User: The target is an HTH hxlR-type domain-containing protein from Veillonella, possibly just one domain of it, and the binder is an antibody Fv. What chemical problem does the site pose?

Target: MSTETKSVKHKKEKPTPCPSTICPVSVTLEIISGKWKGIILYHLFSGNKRFSELKALIEGVTHRSLTLQLRELEEDGIITRTVFPVIPPHVEYALSPLGRTMEPIINAMYDWGVAYSKLDIKETQNSVSN

Starting Fv: VH: EVKLLESGPGLVQPSQTLSLTCTVSGFSLTDYDVSWVRQPPGKGLEWIAAIYEDGDEDYNSALKSRLSINRDTSKSQVFLKMNSLQTEDTAIYFCTRLELEDYEDYWGPGTMVTVSS VL: DIQMTQSPPSLSASLGDKVTITCQASQDIKIDLAWYQQKPGKAPRQLIRYASVLLLGTPSRFSGSGSGRDFSFSISNVASEDIASYYCLQYYGLFTFGAGTKLEIK

Reply: It mixes opposite charges with nonpolar surface. The target's helices present R64 and R71, acidic E74 and E75, polar H63 and aromatic F51. Its strands add R81, V83, V91 and Y93, and a loop carries P85, I87 and P89. A binder has to pair the charges it buries while fitting the nonpolar patch. All structures and effects on binding here are computed predictions, not measurements. Numbering is sequential along each chain.

User: Each trial modifies the template, the best design so far. What comes of heavy D to E at position 102 with light Y to R at position 92?

Reply: The pair ranks better and becomes the template. In CDR-H3, heavy E102 only grazes target F51 and S52, giving up the aspartate's hydrogen bonds there and its salt bridge to R50. In CDR-L3, the tyrosine's hydrogen bond to target E75 gives way to arginine salt bridges with E74 and E75, despite nearby R71 and R81. That charge pairing may explain the gain, but neither mutation is tested alone.

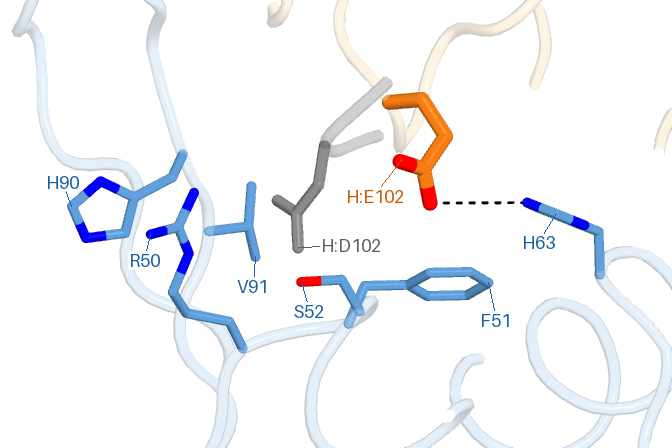
Heavy D to E at position 102 near target R50, F51 and S52, with the old side chain gray, the new one orange and the target blue. Dashes in these pictures mark polar contacts in a single prediction; the text goes by what most predictions agree on, which may be fewer bonds.

User: And heavy E to Q at position 101?

Reply: It is predicted to be harmless, ranking about level, so the template stays. This CDR-H3 residue keeps touching target F51 and trades a salt bridge with R71 for a hydrogen bond to T67, which may compensate.

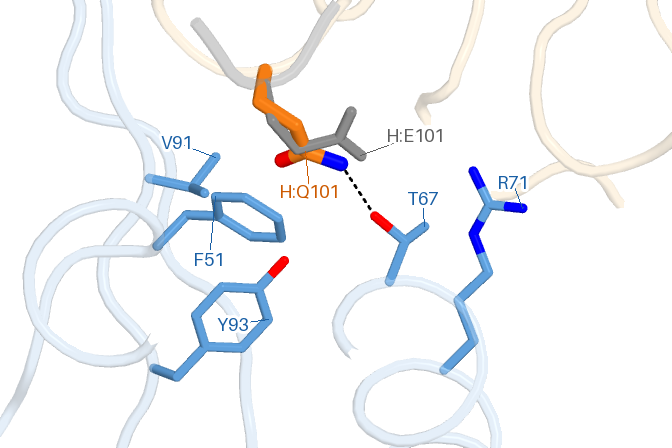
Heavy E to Q at position 101 among target F51, T67 and R71.

User: What about heavy D to T at position 54 with light L to R at position 54?

Reply: Together they underperform in silico. In CDR-H2, threonine rests against target T62 as aspartate does. In CDR-L2, leucine has no lasting contact and arginine merely brushes target I87 and P89. The contacts offer no clear explanation.

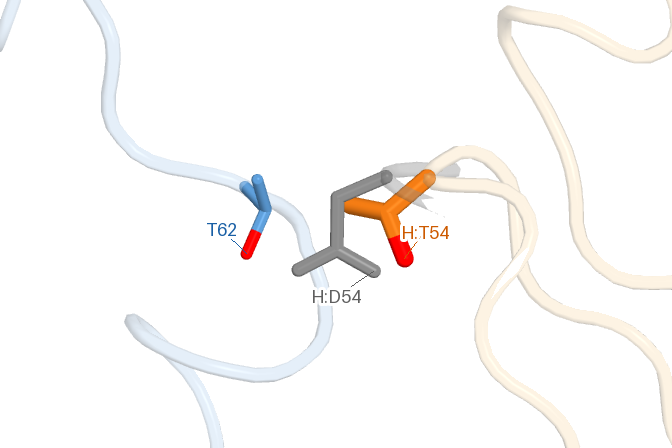
Heavy D to T at position 54 beside target T62.

User: Heavy Y to Q at position 32, plus heavy E to L at position 53?

Reply: This ranks far worse. Heavy Y32 in CDR-H1 leans on target H63, and glutamine loses that contact. Heavy E53 in CDR-H2 forms a salt bridge with target K55, touches T62 and hydrogen bonds to the backbone and side chain of H63. Leucine still touches H63, but its side chain cannot make those polar bonds. Either loss could matter.

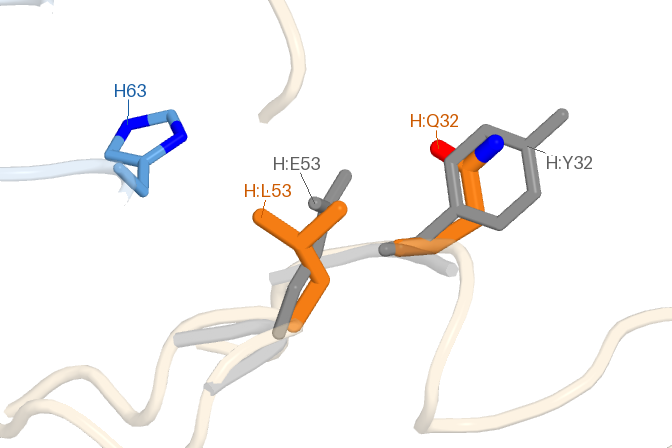
Heavy E to L at position 53 and Y to Q at position 32 around target H63, with the old binder overlaid on the new pose.

User: How does heavy Y to P at position 103 fare?

Reply: It is computed to be favorable and is carried forward. The template's tyrosine has no stable contact, whereas proline meets target P89. Heavy L100 also gains contact with target T67, and salt bridges form from heavy E101 to target R81 and light K30 to target E75. Proline restricts the backbone, so it may hold CDR-H3 in a better-fitting shape.

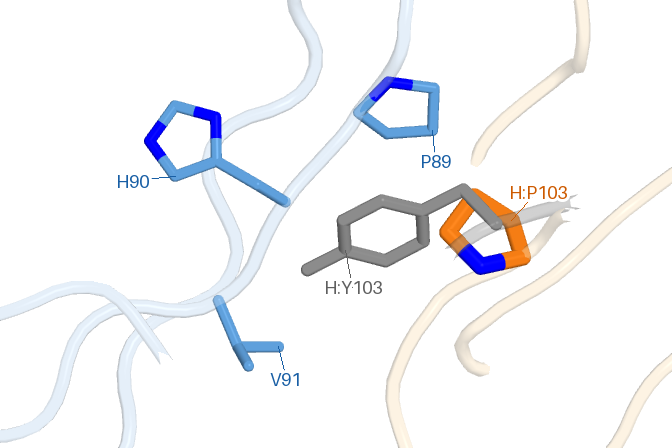
Heavy Y to P at position 103 near target P89, H90 and V91.

User: What does heavy E to D at position 53 do?

Reply: It is predicted to be very harmful. Aspartate finds a salt bridge with target K55 but loses the glutamate's contact with T62 and its hydrogen bonds to H63. The charge is unchanged and the side chain one carbon shorter, suggesting that reach matters.

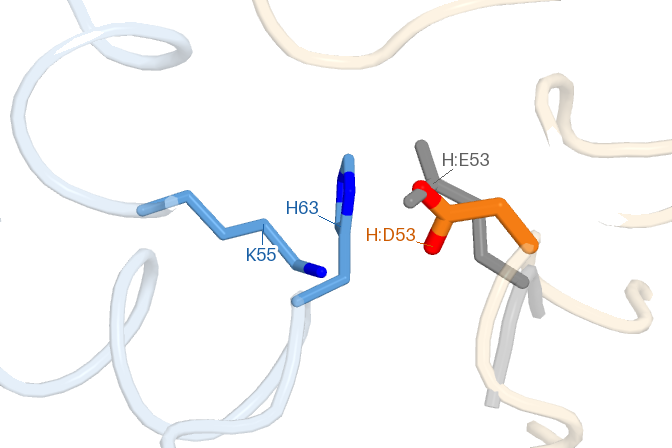
Heavy E to D at position 53 near target K55 and H63, with the old binder overlaid on the new pose.

User: And heavy E to Q at position 101 on this template?

Reply: Here it ranks worse. Glutamine keeps the contacts with target F51 and T67 and the hydrogen bond to Y93, but forfeits salt bridges with R71 and R81. The charge probably counts for more now that the glutamate also reaches R81.

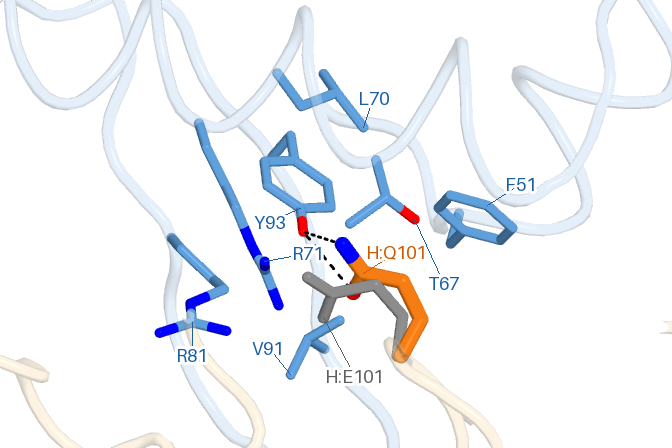
Heavy E to Q at position 101 among target F51, R71, R81 and Y93.

User: Suppose heavy E to D at position 53 comes with heavy L to F at position 100?

Reply: The combination underperforms badly in silico. Aspartate bonds to the backbone of target H63 and R64 but misses the H63 side chain, and heavy D31 and Y32 lose hold of H63 too. In CDR-H3, leucine lies against target R64 and T67, while phenylalanine settles on nothing. The ring may fit poorly, though the aspartate is costly even alone.

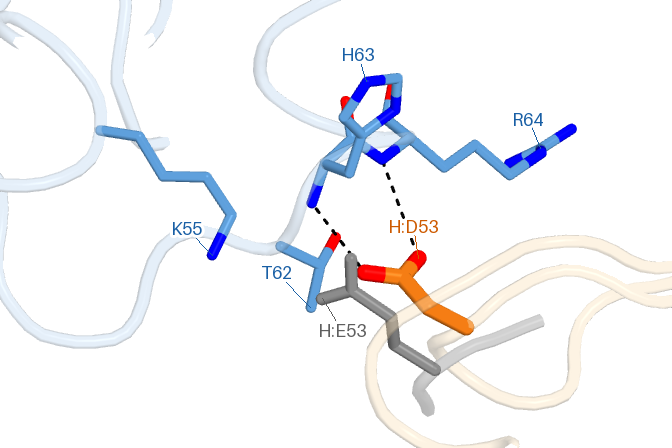
Heavy E to D at position 53 beside target T62, H63 and R64.

User: What if heavy E to D at position 53 joins heavy E to Q at position 101?

Reply: That is computed to be unfavorable. Heavy D53 again trades the target's H63 side chain for the R64 backbone, and heavy Q101 lacks the salt bridges to target R71 and R81. The drop is smaller than with aspartate alone, so the effects do not simply add.

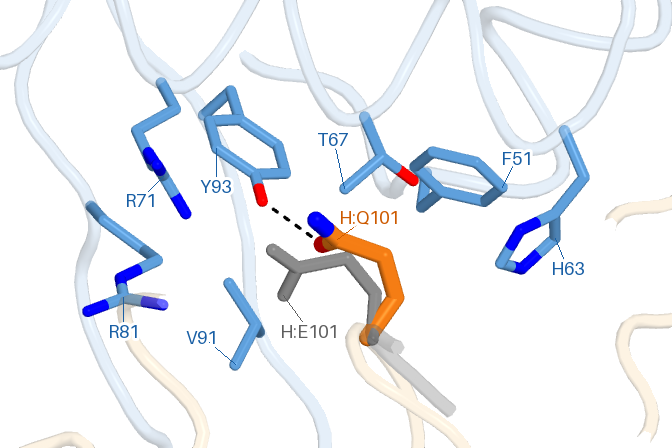
Heavy E to Q at position 101 near target F51, R71, R81 and Y93.

User: Heavy E to D at position 53 with light S to M at position 52?

Reply: The design ranks worse. Light position 52, in CDR-L2, has no persistent contact with either side chain. Heavy D53 misses the hydrogen bond to the target's H63 side chain, and the salt bridges from heavy E101 to target R81 and light K30 to target E75 disappear, plausibly outweighing new contacts with R64.

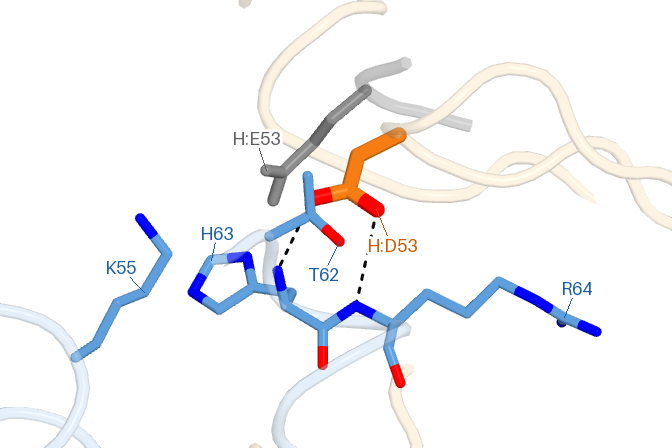
Heavy E to D at position 53 with target K55, T62, H63 and R64.

User: How about heavy E to Q at position 101 and light L to E at position 55?

Reply: They are predicted to be strongly harmful. Besides the salt bridges lost at heavy 101, light L55 in CDR-L2 gives up its contact with target P89, as does heavy P103. A carboxylate is probably a poor partner for that nonpolar ring, though this mutation is not isolated.

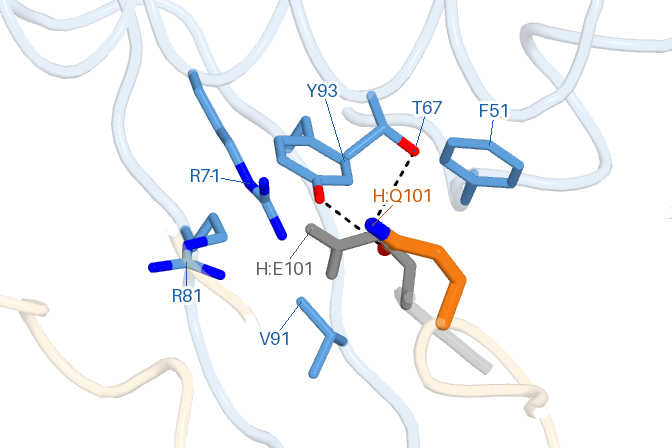
Heavy E to Q at position 101 among target F51, R71, R81 and Y93.

User: And heavy E to Q at position 101 with light V to L at position 53?

Reply: This pair also ranks far worse. Heavy Q101 hydrogen bonds to target T67 and Y93 but cannot pair charges with the arginines. In CDR-L2, valine touches target P85 and P89, while leucine touches V83 and P89, and heavy P103 loses P89. The larger side chain may disturb the fit along this loop.

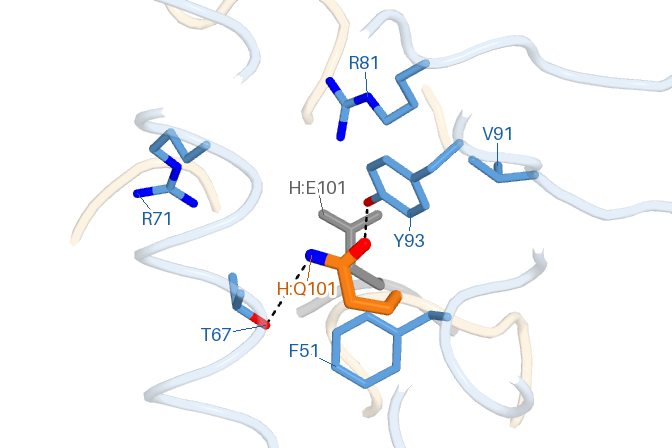
Heavy E to Q at position 101 near target T67, R71, R81 and Y93.

User: What happens with light L to F at position 55?

Reply: It underperforms by a wide margin in silico. Phenylalanine fails to keep the leucine's contact with target P89, and light K30 loses its salt bridge to target E75. Since glutamate also loses P89, the position seems to need leucine's shape as well as its nonpolar character.

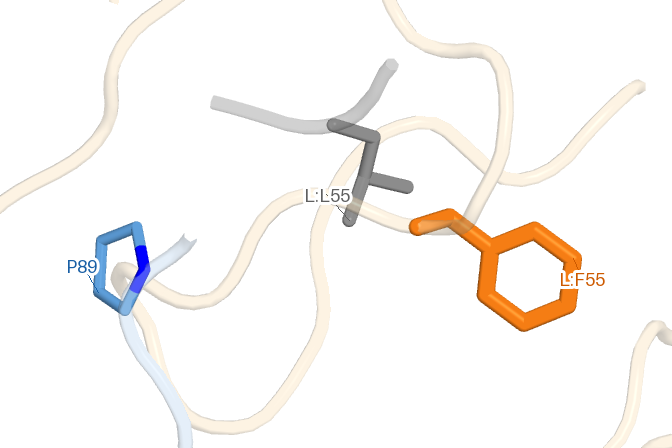
Light L to F at position 55 near target P89.

User: What of heavy D to A at position 31 with heavy Y to R at position 32?

Reply: These CDR-H1 mutations outperform the template in silico and are adopted. Alanine keeps the hydrogen bond to target H63, which uses the binder's backbone. Arginine lies against H63 as tyrosine does and adds a hydrogen bond. That may offset the salt bridges lost from heavy D56 to target R64 and heavy E101 to target R71, but the credit cannot be divided.

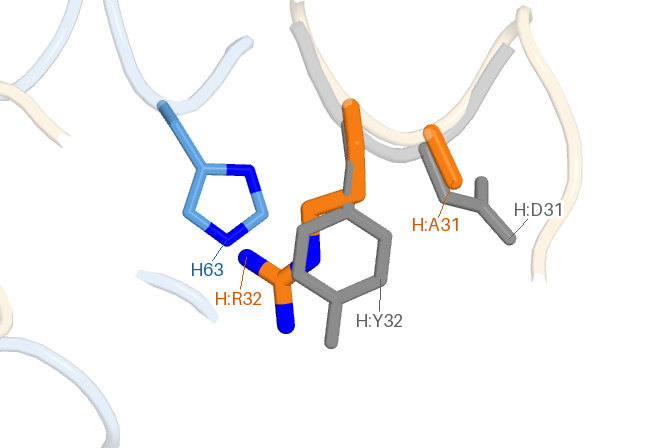
Heavy Y to R at position 32 and D to A at position 31 beside target H63.

User: Now heavy E to Q at position 101 with light S to M at position 52?

Reply: The result is computed to be highly unfavorable. Heavy Q101 retains only target F51, losing V91, the R81 salt bridge and the Y93 hydrogen bond. Heavy L100 lets go of target R64 and R71. Light M52, like serine, makes no lasting contact, so its role is unclear.

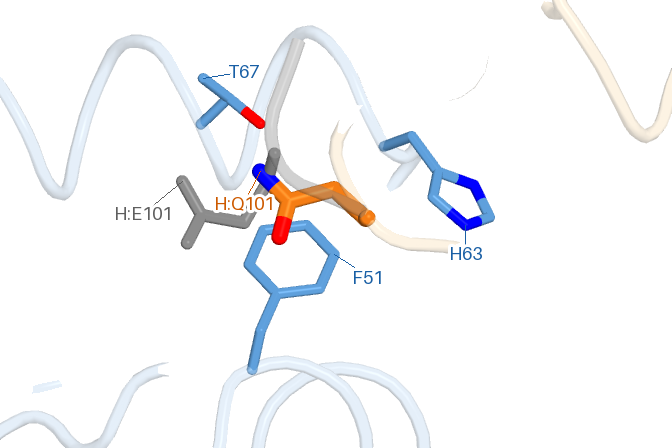
Heavy E to Q at position 101 near target F51, H63 and T67, with the old binder overlaid on the new pose.

User: And heavy E to D at position 53 with heavy E to Q at position 101, on this template?

Reply: It ranks worse. The target's H63 side chain loses its hydrogen bond from heavy 53, and heavy A31 and R32 release H63 as well. Heavy Q101 bonds to target T67 and Y93 but lacks the R81 salt bridge. New contacts with R64 apparently do not compensate.

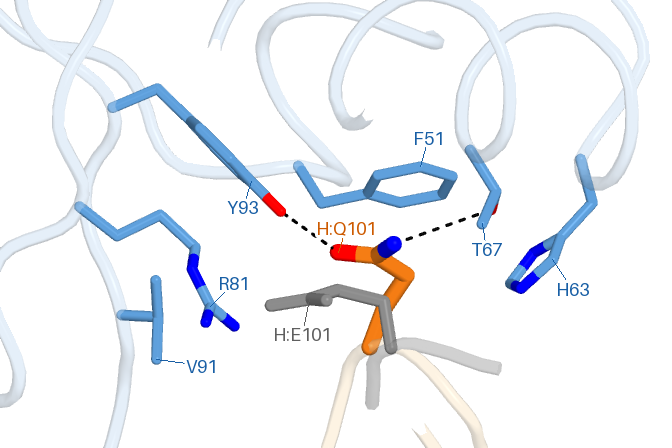
Heavy E to Q at position 101 among target F51, T67, R81 and Y93.

User: Which design is best overall, and what does this target want?

Reply: The best carries heavy A31, R32, E102 and P103 with light R92. It ranks far better than the start, and its predicted interface is confident.

Final Fv: VH: EVKLLESGPGLVQPSQTLSLTCTVSGFSLTARDVSWVRQPPGKGLEWIAAIYEDGDEDYNSALKSRLSINRDTSKSQVFLKMNSLQTEDTAIYFCTRLELEEPEDYWGPGTMVTVSS VL: DIQMTQSPPSLSASLGDKVTITCQASQDIKIDLAWYQQKPGKAPRQLIRYASVLLLGTPSRFSGSGSGRDFSFSISNVASEDIASYYCLQYRGLFTFGAGTKLEIK

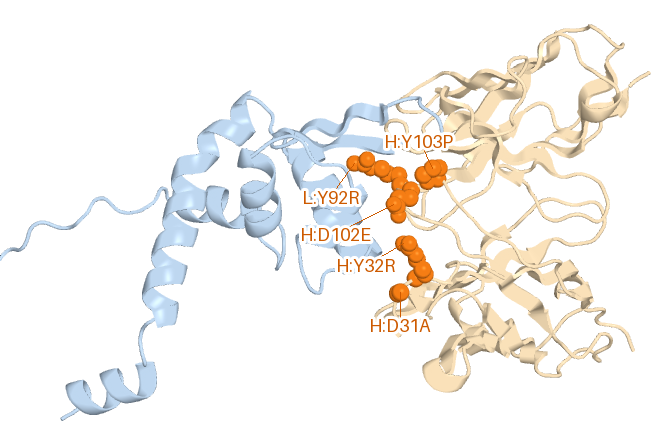
The whole final complex, with the target pale blue, the binder pale orange and side chains that differ from the start as orange spheres.

The predictions favor surrounding target H63 with hydrogen bonds, from a full-length glutamate at heavy 53, arginine at heavy 32 and the backbone of heavy 31. They favor an acid at heavy 101, reaching target R81 and Y93 beside F51. Light K30 and R92 supply positive charge for target E75, while heavy D58 and light D32, both left unmutated, pair with target R64 and R81.

Around target P89, they favor compact nonpolar side chains: proline at heavy 103, valine at light 53 and leucine at light 55. Leucine at heavy 100 covers target R64 and T67.

They argue against shortening heavy E53, neutralizing heavy E101 once it reaches R81, or putting a ring at light 55. From combined mutations only, they also caution against leucine at heavy 53, charge at light 55, and extra bulk at light 53 or heavy 100.